How does a small helical protein grip a site where greasy side chains, tyrosine hydroxyls and charged groups lie side by side? Covering the greasy parts releases water, but any polar group buried along the way needs a new partner. That was the problem posed by a bacterial dihydrofolate reductase, an enzyme of folate metabolism. Every structure and binding effect you will meet here was computed rather than measured.

The target sequence was: MKCSVYIATSVDGFIAGADGDIDWLLRPEYAVSLLNGLSYEAFIADIDALVMGRHTYEKVRAFPEWPYGELPVVVLSTQPPAQQDTGHVRWMTGEPAAIVAQLADQGCRHLYIDGGQTVQRFLQAGLIDELTITRVPLLLGAGIPLFGADGPEQRLRLLAATPSDNGFVQERYAVQRAS

The starting minibinder, 71 residues long, was: HEESEEELLREIVQSFPGSGELHAAMIAALKEYRKSPEALERFLEELAKEHPKMAEFFRVVLEKVREKARR

The predicted pose of the binder on its target:
Amino acid sequence: MKCSVYIATSVDGFIAGADGDIDWLLRPEYAVSLLNGLSYEAFIADIDALVMGRHTYEKVRAFPEWPYGELPVVVLSTQPPAQQDTGHVRWMTGEPAAIVAQLADQGCRHLYIDGGQTVQRFLQAGLIDELTITRVPLLLGAGIPLFGADGPEQRLRLLAATPSDNGFVQERYAVQRAS
Amino acid sequence: HEESEEELLREIVQSFPGSGELHAAMIAALKEYRKSPEALERFLEELAKEHPKMAEFFRVVLEKVREKARR
């Protein structure tokens, strides 16, 4: 089982403003940004299931079109949903290691872990194998960080560092596990 | 122009950094763009109710893509 993160941060490590907004990415100068590294399409093509928290799911579901097509989506929550979902969405609860083990038993080989809190939980459990982080050329100063304050030290091996014409830099790392 | 415009828009959606809500919205906007101009306009109007800055950003993307497609 491989668990991967694909996400943008400010240079100082934030994924969102303090209110959870993504307005910092909505600048006119970013409107036609083309990334030279691993594209979202190439990344998602290798994913067997997307794993996210309930709050992330609720934000995505508010859109009139479901953006993930046939890709299985697992929503993590300790409480049952108020309404039934259909199609490729299912709800799971438990510790990250148990979630990963259950999905592996079901034939998943590559998970996309999304959402700041969910990413932090999986990093803290030592379950993230790859990080693809695009650094946006901005110091945000405050907001929601990608990484938690109390996570364990984890060493990284550089896979690629790819600059783009707009000043974005995509950093890809393998997370090294302690032997 | 429309074919070149759609190709560039698709490349932007596939290449834009980020995840979660923003990527989902960009994919949804592209799907509506492919249906019709009316479908995209309805999507942007509904998006603006809860996400006015994102809707404006998508309009800027379309404007810039059309400029580049003409060149």

The first mutant carried His23Asn, in the binder's second helix, where the histidine had rested against target Tyr6 and Tyr40. It was predicted to associate about as readily as the starting design, which remained the current lead. The smaller asparagine kept Tyr40 and let go of Tyr6, suggesting that a ring was not essential here.

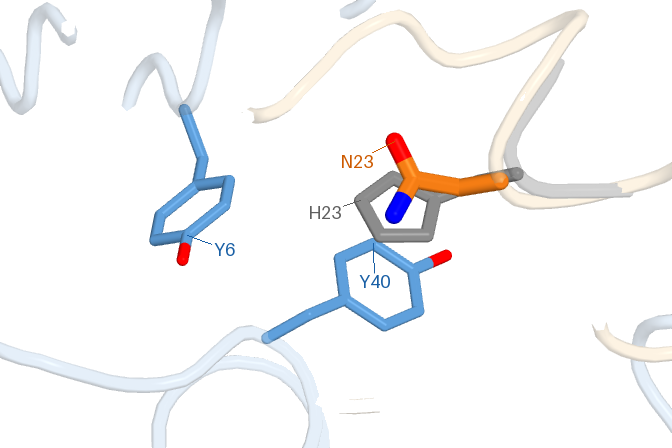
His23Asn is shown near target Tyr6 and Tyr40, with the old side chain gray, the new one orange and the target's residues blue. The close-ups each come from a single predicted structure, whose polar contacts are dashed; the text follows the consensus of the predictions, so the two can differ.

Next came Ala24Val and Ala28Leu, in the same helix. Ala24 had touched target Val60 and Pro67, while Ala28 only grazed target Glu65. The pair left predicted affinity about as it was, and was set aside. Valine met target Phe63, Pro67 and Tyr68, and leucine reached Phe63, Glu65 and Pro67. Binder Phe16 and Phe57 lost contacts elsewhere, which may have offset the added packing.

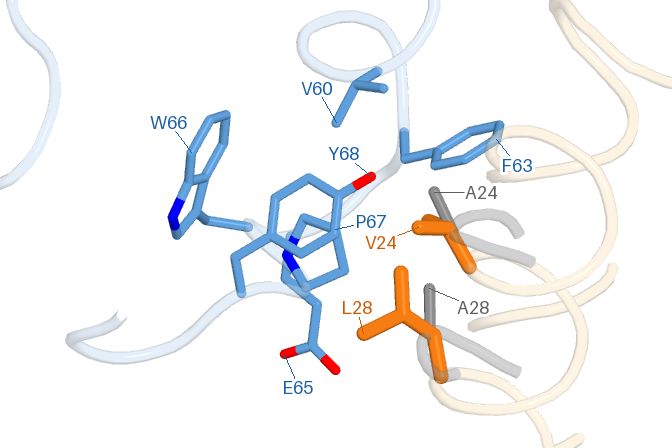
Ala24Val and Ala28Leu are shown with target Val60, Phe63, Glu65, Trp66, Pro67 and Tyr68.

Ala28Leu then returned alongside Gln14Arg, in the first helix, and Phe16Gln, in the loop after it. Gln14 had hydrogen-bonded to target Glu41 and the Tyr40 backbone, and Phe16 had lain against target Tyr30 and Ser33. Together the replacements improved predicted affinity, and all three entered the current lead. Arg14 formed a salt bridge with Glu41, Gln16 hydrogen-bonded to the Tyr30 backbone, and Leu28 again covered target Phe63, Glu65 and Pro67. Better polar pairing plausibly helped, although no single replacement could be credited.

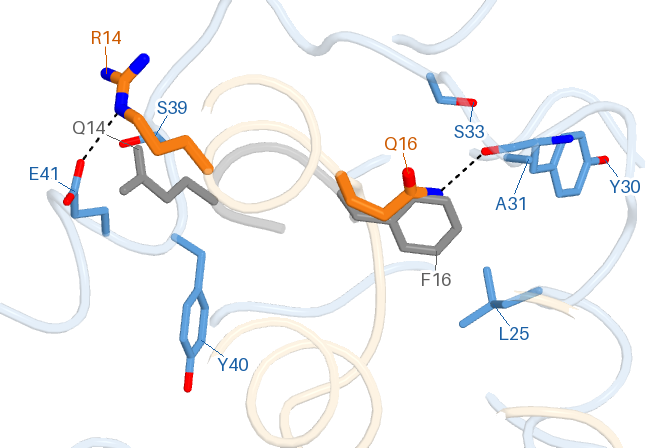
Gln14Arg and Phe16Gln are shown with target residues including Tyr30, Ser33, Tyr40 and Glu41.

His23Tyr revisited the binder histidine beside target Tyr6 and Tyr40. This mutant was expected to associate about as readily as the current lead, and was not kept. Tyrosine touched the same two rings, so its extra bulk apparently offered little.

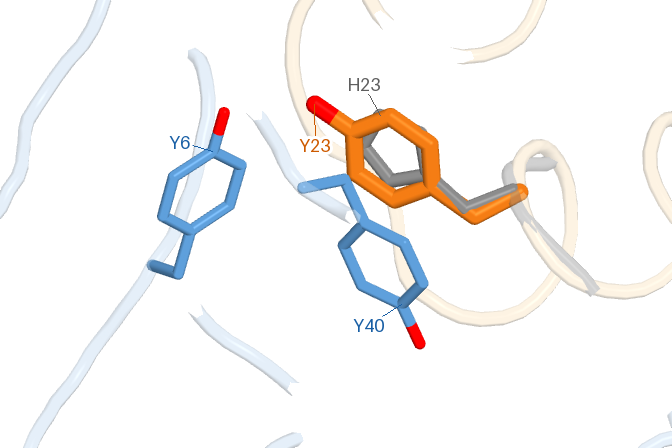
His23Tyr is shown beside target Tyr6 and Tyr40.

Arg14Gln was paired with Pro17Gln, in the binder's first loop. The arginine had bridged to target Glu41, and the proline had nestled against target Ser33, Leu35, Thr134 and Phe168. These replacements left computed affinity essentially unchanged, and the lead stood. Gln14 scarcely reached the target, but Gln17 hydrogen-bonded to Thr134 and the backbone of target Asn36. Perhaps those bonds made up for the salt bridge, or perhaps the bridge was worth little.

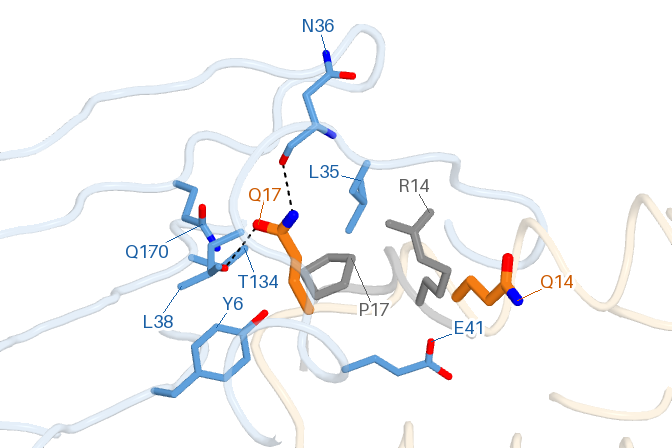
Pro17Gln and Arg14Gln are shown with target residues including Leu35, Asn36, Glu41 and Thr134.

Another mutant combined Arg14Leu, Gln16Asn and, in the fourth helix, Lys53Val. The old side chains had paired with target Glu41, the Tyr30 backbone and Asp23, respectively. Predicted affinity fell relative to the current lead. Leucine and valine still touched the two acids but could not balance their charges, and the shorter asparagine lost the backbone bond. Giving up these polar interactions together probably accounted for the decline.

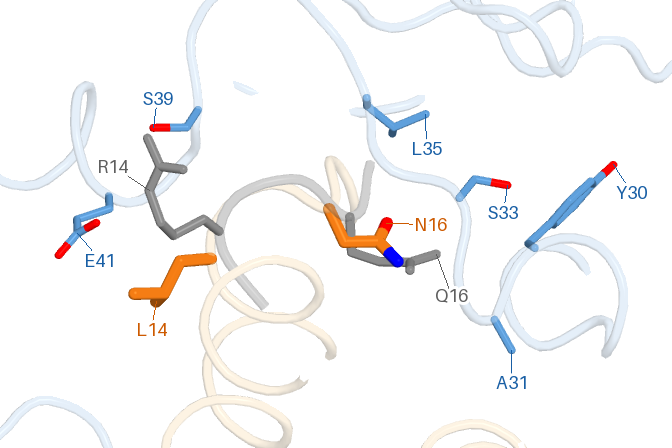
Arg14Leu and Gln16Asn are shown with target residues including Tyr30, Leu35 and Glu41.

Glu32Lys reversed a charge in the second helix, where the glutamate had sat close to another acid, target Glu65. The mutant was modelled to associate about as readily as the current lead, so Glu32 stayed. Lysine did turn the repulsion into a salt bridge. Water can screen such pairs, which may be why the exchange counted for so little.

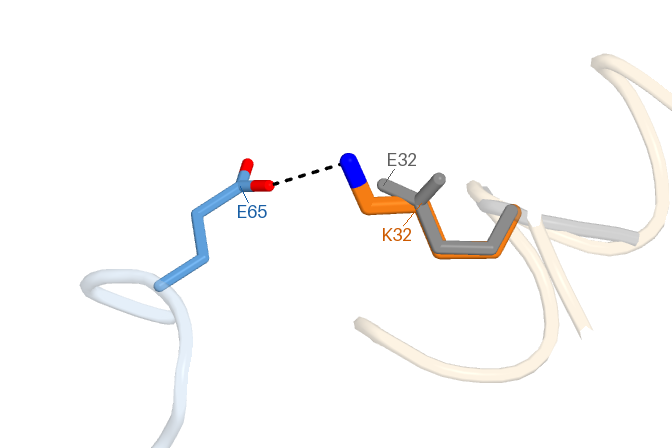
Glu32Lys is shown with target Glu65.

Gly20Asn added a side chain in the second helix, where glycine had made only glancing contact with target Tyr40, Tyr68, Tyr112 and Asp114. The replacement improved predicted affinity and joined the current lead. Asparagine hydrogen-bonded to Tyr40, Tyr68 and Asp114, and fitted against Tyr112. Because it came alone, the gain belonged to this replacement. An amide both donates and accepts hydrogen bonds, which likely suited a pocket lined with hydroxyls and a carboxylate.

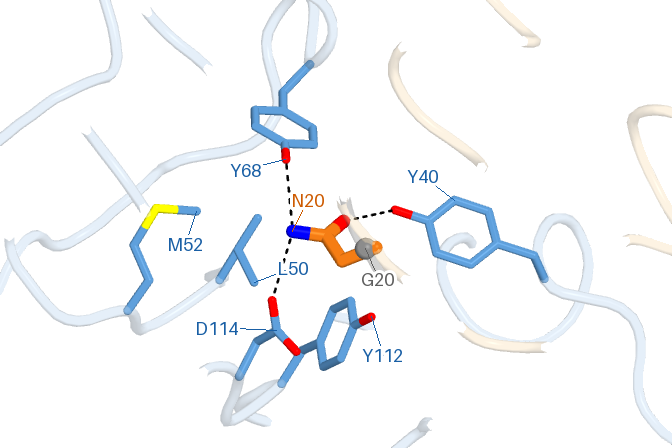
Gly20Asn is shown among target Tyr40, Leu50, Met52, Tyr68, Tyr112 and Asp114.

Farther along that helix came His23Leu and Leu28Arg. The histidine had touched target Tyr40, and the leucine had covered target Phe63, Glu65 and Pro67. For this mutant, computed affinity dropped below that of the current lead. Leu23 added contacts with target Pro67 and Tyr68, but Arg28 retained only Glu65, and binder Asn20 lost its hydrogen bond to Tyr40. Either the lost hydrophobic cover or the disturbed polar pocket could have been responsible.

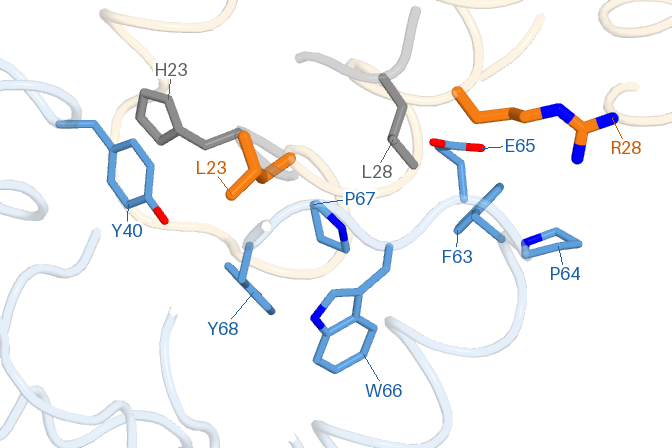
Leu28Arg and His23Leu are shown with target residues including Tyr40, Phe63, Glu65, Pro67 and Tyr68.

Asn20Trp and Glu21Phe put aromatic rings side by side in the second helix. Asn20 had bonded to target Tyr40, Tyr68 and Asp114, while Glu21 had touched target Ile22 and bridged to Lys59. The mutant was predicted to associate less readily than the current lead. Tryptophan lay against target Thr56, Lys59, Val60 and Asp114, and phenylalanine against target Ile22 and Phe63. That packing apparently did not repay the lost hydrogen bonds and salt bridge.

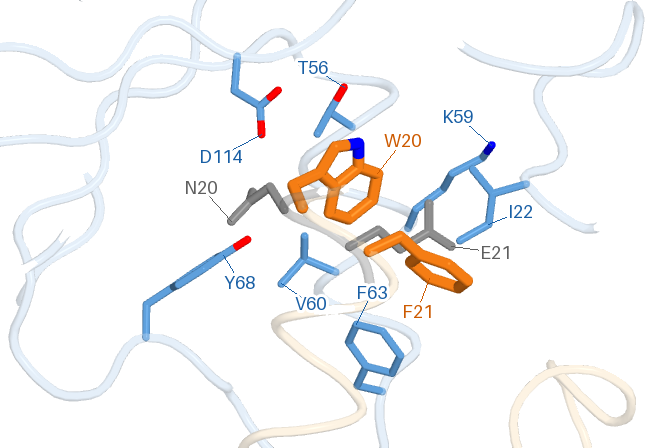
Asn20Trp and Glu21Phe are shown with target residues including Ile22, Lys59, Phe63, Tyr68 and Asp114.

Ser15Met, in the first helix, came with Leu47His, in the third. The serine had sat against target Leu34 and Leu35, and the leucine against target Phe63 and Pro64. The pair greatly weakened predicted affinity. Methionine left Leu34 and extended toward target Asn36 and Ser39, while histidine kept Pro64 but lost Phe63. Extra bulk at one position and polarity at the other were both plausible causes, and could not be separated.

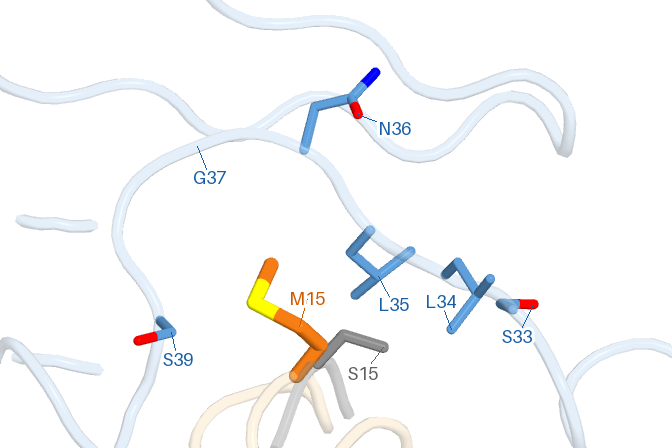
Ser15Met is shown with target Ser33, Leu34, Leu35, Asn36, Gly37 and Ser39.

The next mutant carried Ser19Gln in the first loop, with Leu22Ile and Lys31Arg in the second helix. Ser19 had hardly reached target Ile22 and Leu25, Leu22 had touched target Leu26, and Lys31 had bridged to target Glu65. Modelled affinity stayed about level, and the lead was unchanged. Glutamine bonded to the backbones of target Ala8 and Ile15, and isoleucine spread across target Ile22, Leu25 and Leu26. However, Arg31 lost the bridge and binder Glu21 came near the like charge of target Asp114, so gains and costs may have cancelled.

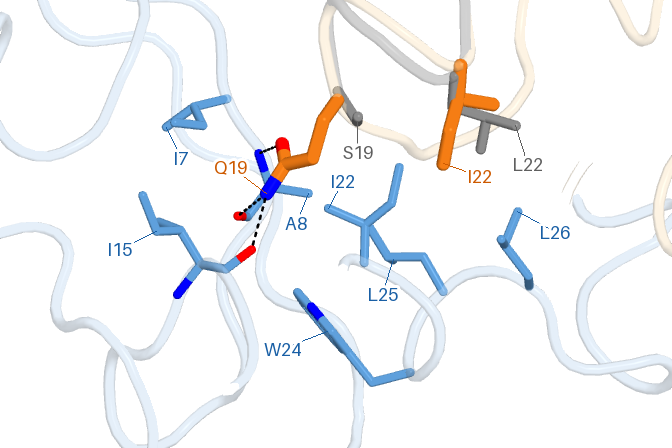
Ser19Gln and Leu22Ile are shown with target residues including Ala8, Ile15, Ile22, Leu25 and Leu26.

Ala24Val, Glu50Ala and Lys53Ser spanned the second, third and fourth helices. Ala24 had touched target Phe63, Pro67 and Tyr68, Glu50 target Ala62, and Lys53 target Asp23. This mutant was expected to associate about as readily as the current lead, and was not carried forward. Valine added target Tyr40, alanine drew away from Ala62, and serine hydrogen-bonded to Asp23. These positions seemed to tolerate modest changes, at least in combination.

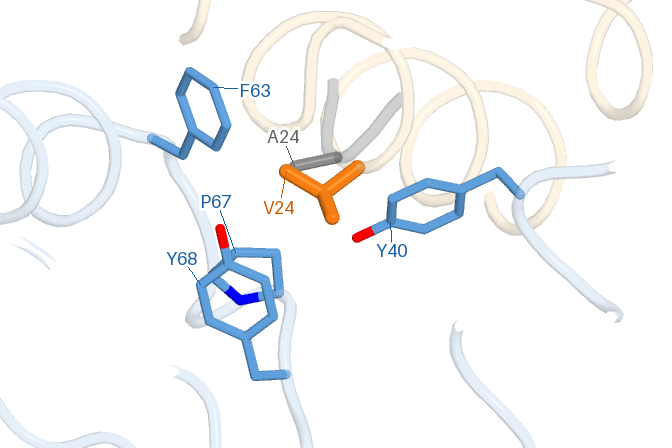
Ala24Val is shown with target Tyr40, Phe63, Pro67 and Tyr68.

His23Asn then reappeared with Glu11Arg, in the first helix. The histidine had rested on target Tyr40, and the glutamate on target Leu34. The pair improved predicted affinity, and both entered the current lead. Each new residue kept the same partner, and binder Leu22 merely shifted from target Leu26 to Leu25, so the contacts did not explain the gain. His23Asn alone had been neutral, which hinted at a role for Arg11, but that comparison had been made in a different sequence background.

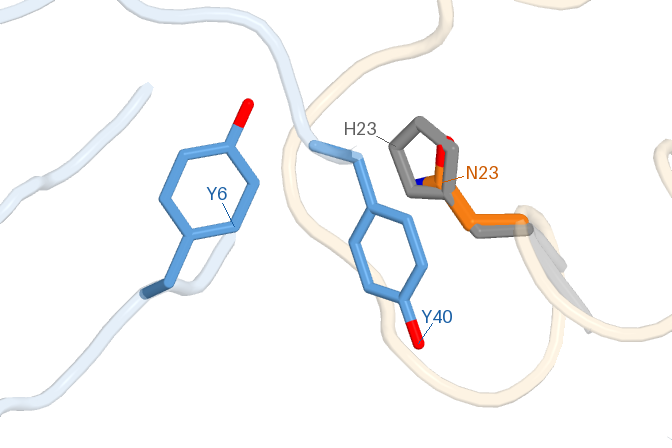
His23Asn is shown with target Tyr6 and Tyr40.

Arg14Pro and Leu47Val changed the binder's partner for target Glu41 and its leucine against target Phe63 and Pro64. Computed affinity fell relative to the current lead. Proline gave up the salt bridge, though its backbone bonded to target Tyr40, and the shorter valine reached only Pro64. Binder Gly18 also lost a backbone bond to target Ile7. Any of these losses may have contributed, as may proline's tendency to strain a helix.

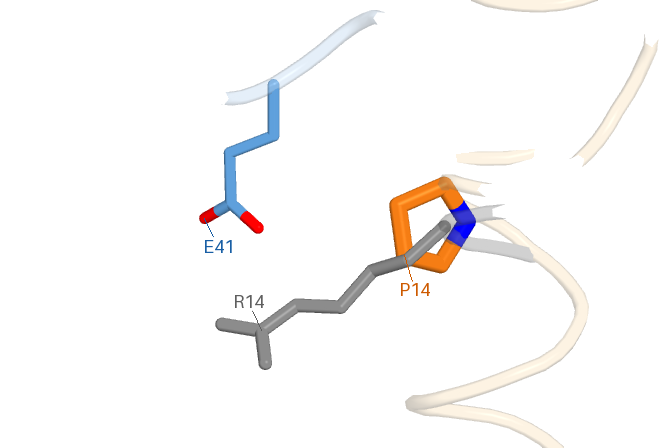
Arg14Pro is shown with target Glu41.

Another mutant brought together Ala25Gln, Leu47Phe and Phe57Val. Ala25, in the second helix, had touched target Phe63, and Leu47 both Phe63 and Pro64. Phe57, in the fourth helix, had spanned target Leu26, Arg27, Tyr30 and Ala31. The mutant was predicted to associate far less readily than the current lead. Val57 lost Arg27 and Tyr30, while Gln25 and Phe47 kept their partners. Removing the broad ring was one likely cost. Crowding around Phe63 may have been another, since binder Glu21, Glu50 and His51 lost contacts nearby.

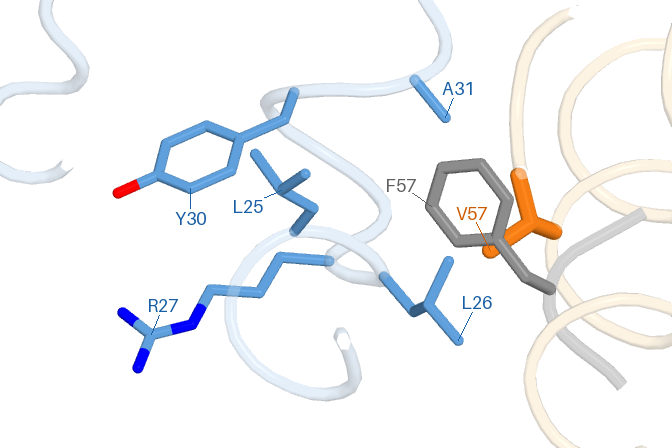
Phe57Val is shown with target Leu25, Leu26, Arg27, Tyr30 and Ala31.

The best design overall therefore carried Glu11Arg, Gln14Arg, Phe16Gln, Gly20Asn, His23Asn and Ala28Leu. It was predicted to bind far better than the starting design, and its interface was modelled with confidence.

Its sequence was: HEESEEELLRRIVRSQPGSNELNAAMILALKEYRKSPEALERFLEELAKEHPKMAEFFRVVLEKVREKARR

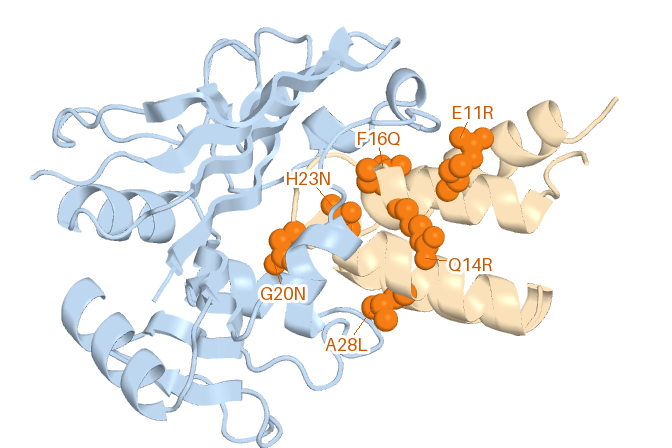
The whole final complex is shown with the target pale blue, the binder pale orange and the side chains that differ from the start as orange spheres.

So what did this target want from a binder? Most clearly, the predictions favored a compact amide at binder position 20, bonding to target Tyr40, Tyr68 and Asp114. On the less direct evidence of combined replacements, they favored leucines at 28 and 47 around target Phe63, an aromatic ring at 57 against target Leu26 and Tyr30, and a small residue at 15. Around these lay polar partners, with Arg14 facing target Glu41, Glu21 facing target Lys59, and lysine or serine at 53 facing target Asp23. Arg11, Gln16 and Asn23 belonged to favored combinations, though their own contributions remained uncertain.

The predictions disfavored combinations that traded polar pairs for hydrophobic bulk, put proline at 14, or withdrew nonpolar cover from the target's aromatic rings. Nor did an extra contact guarantee a gain, since even a new salt bridge to target Glu65 left predicted affinity about where it was.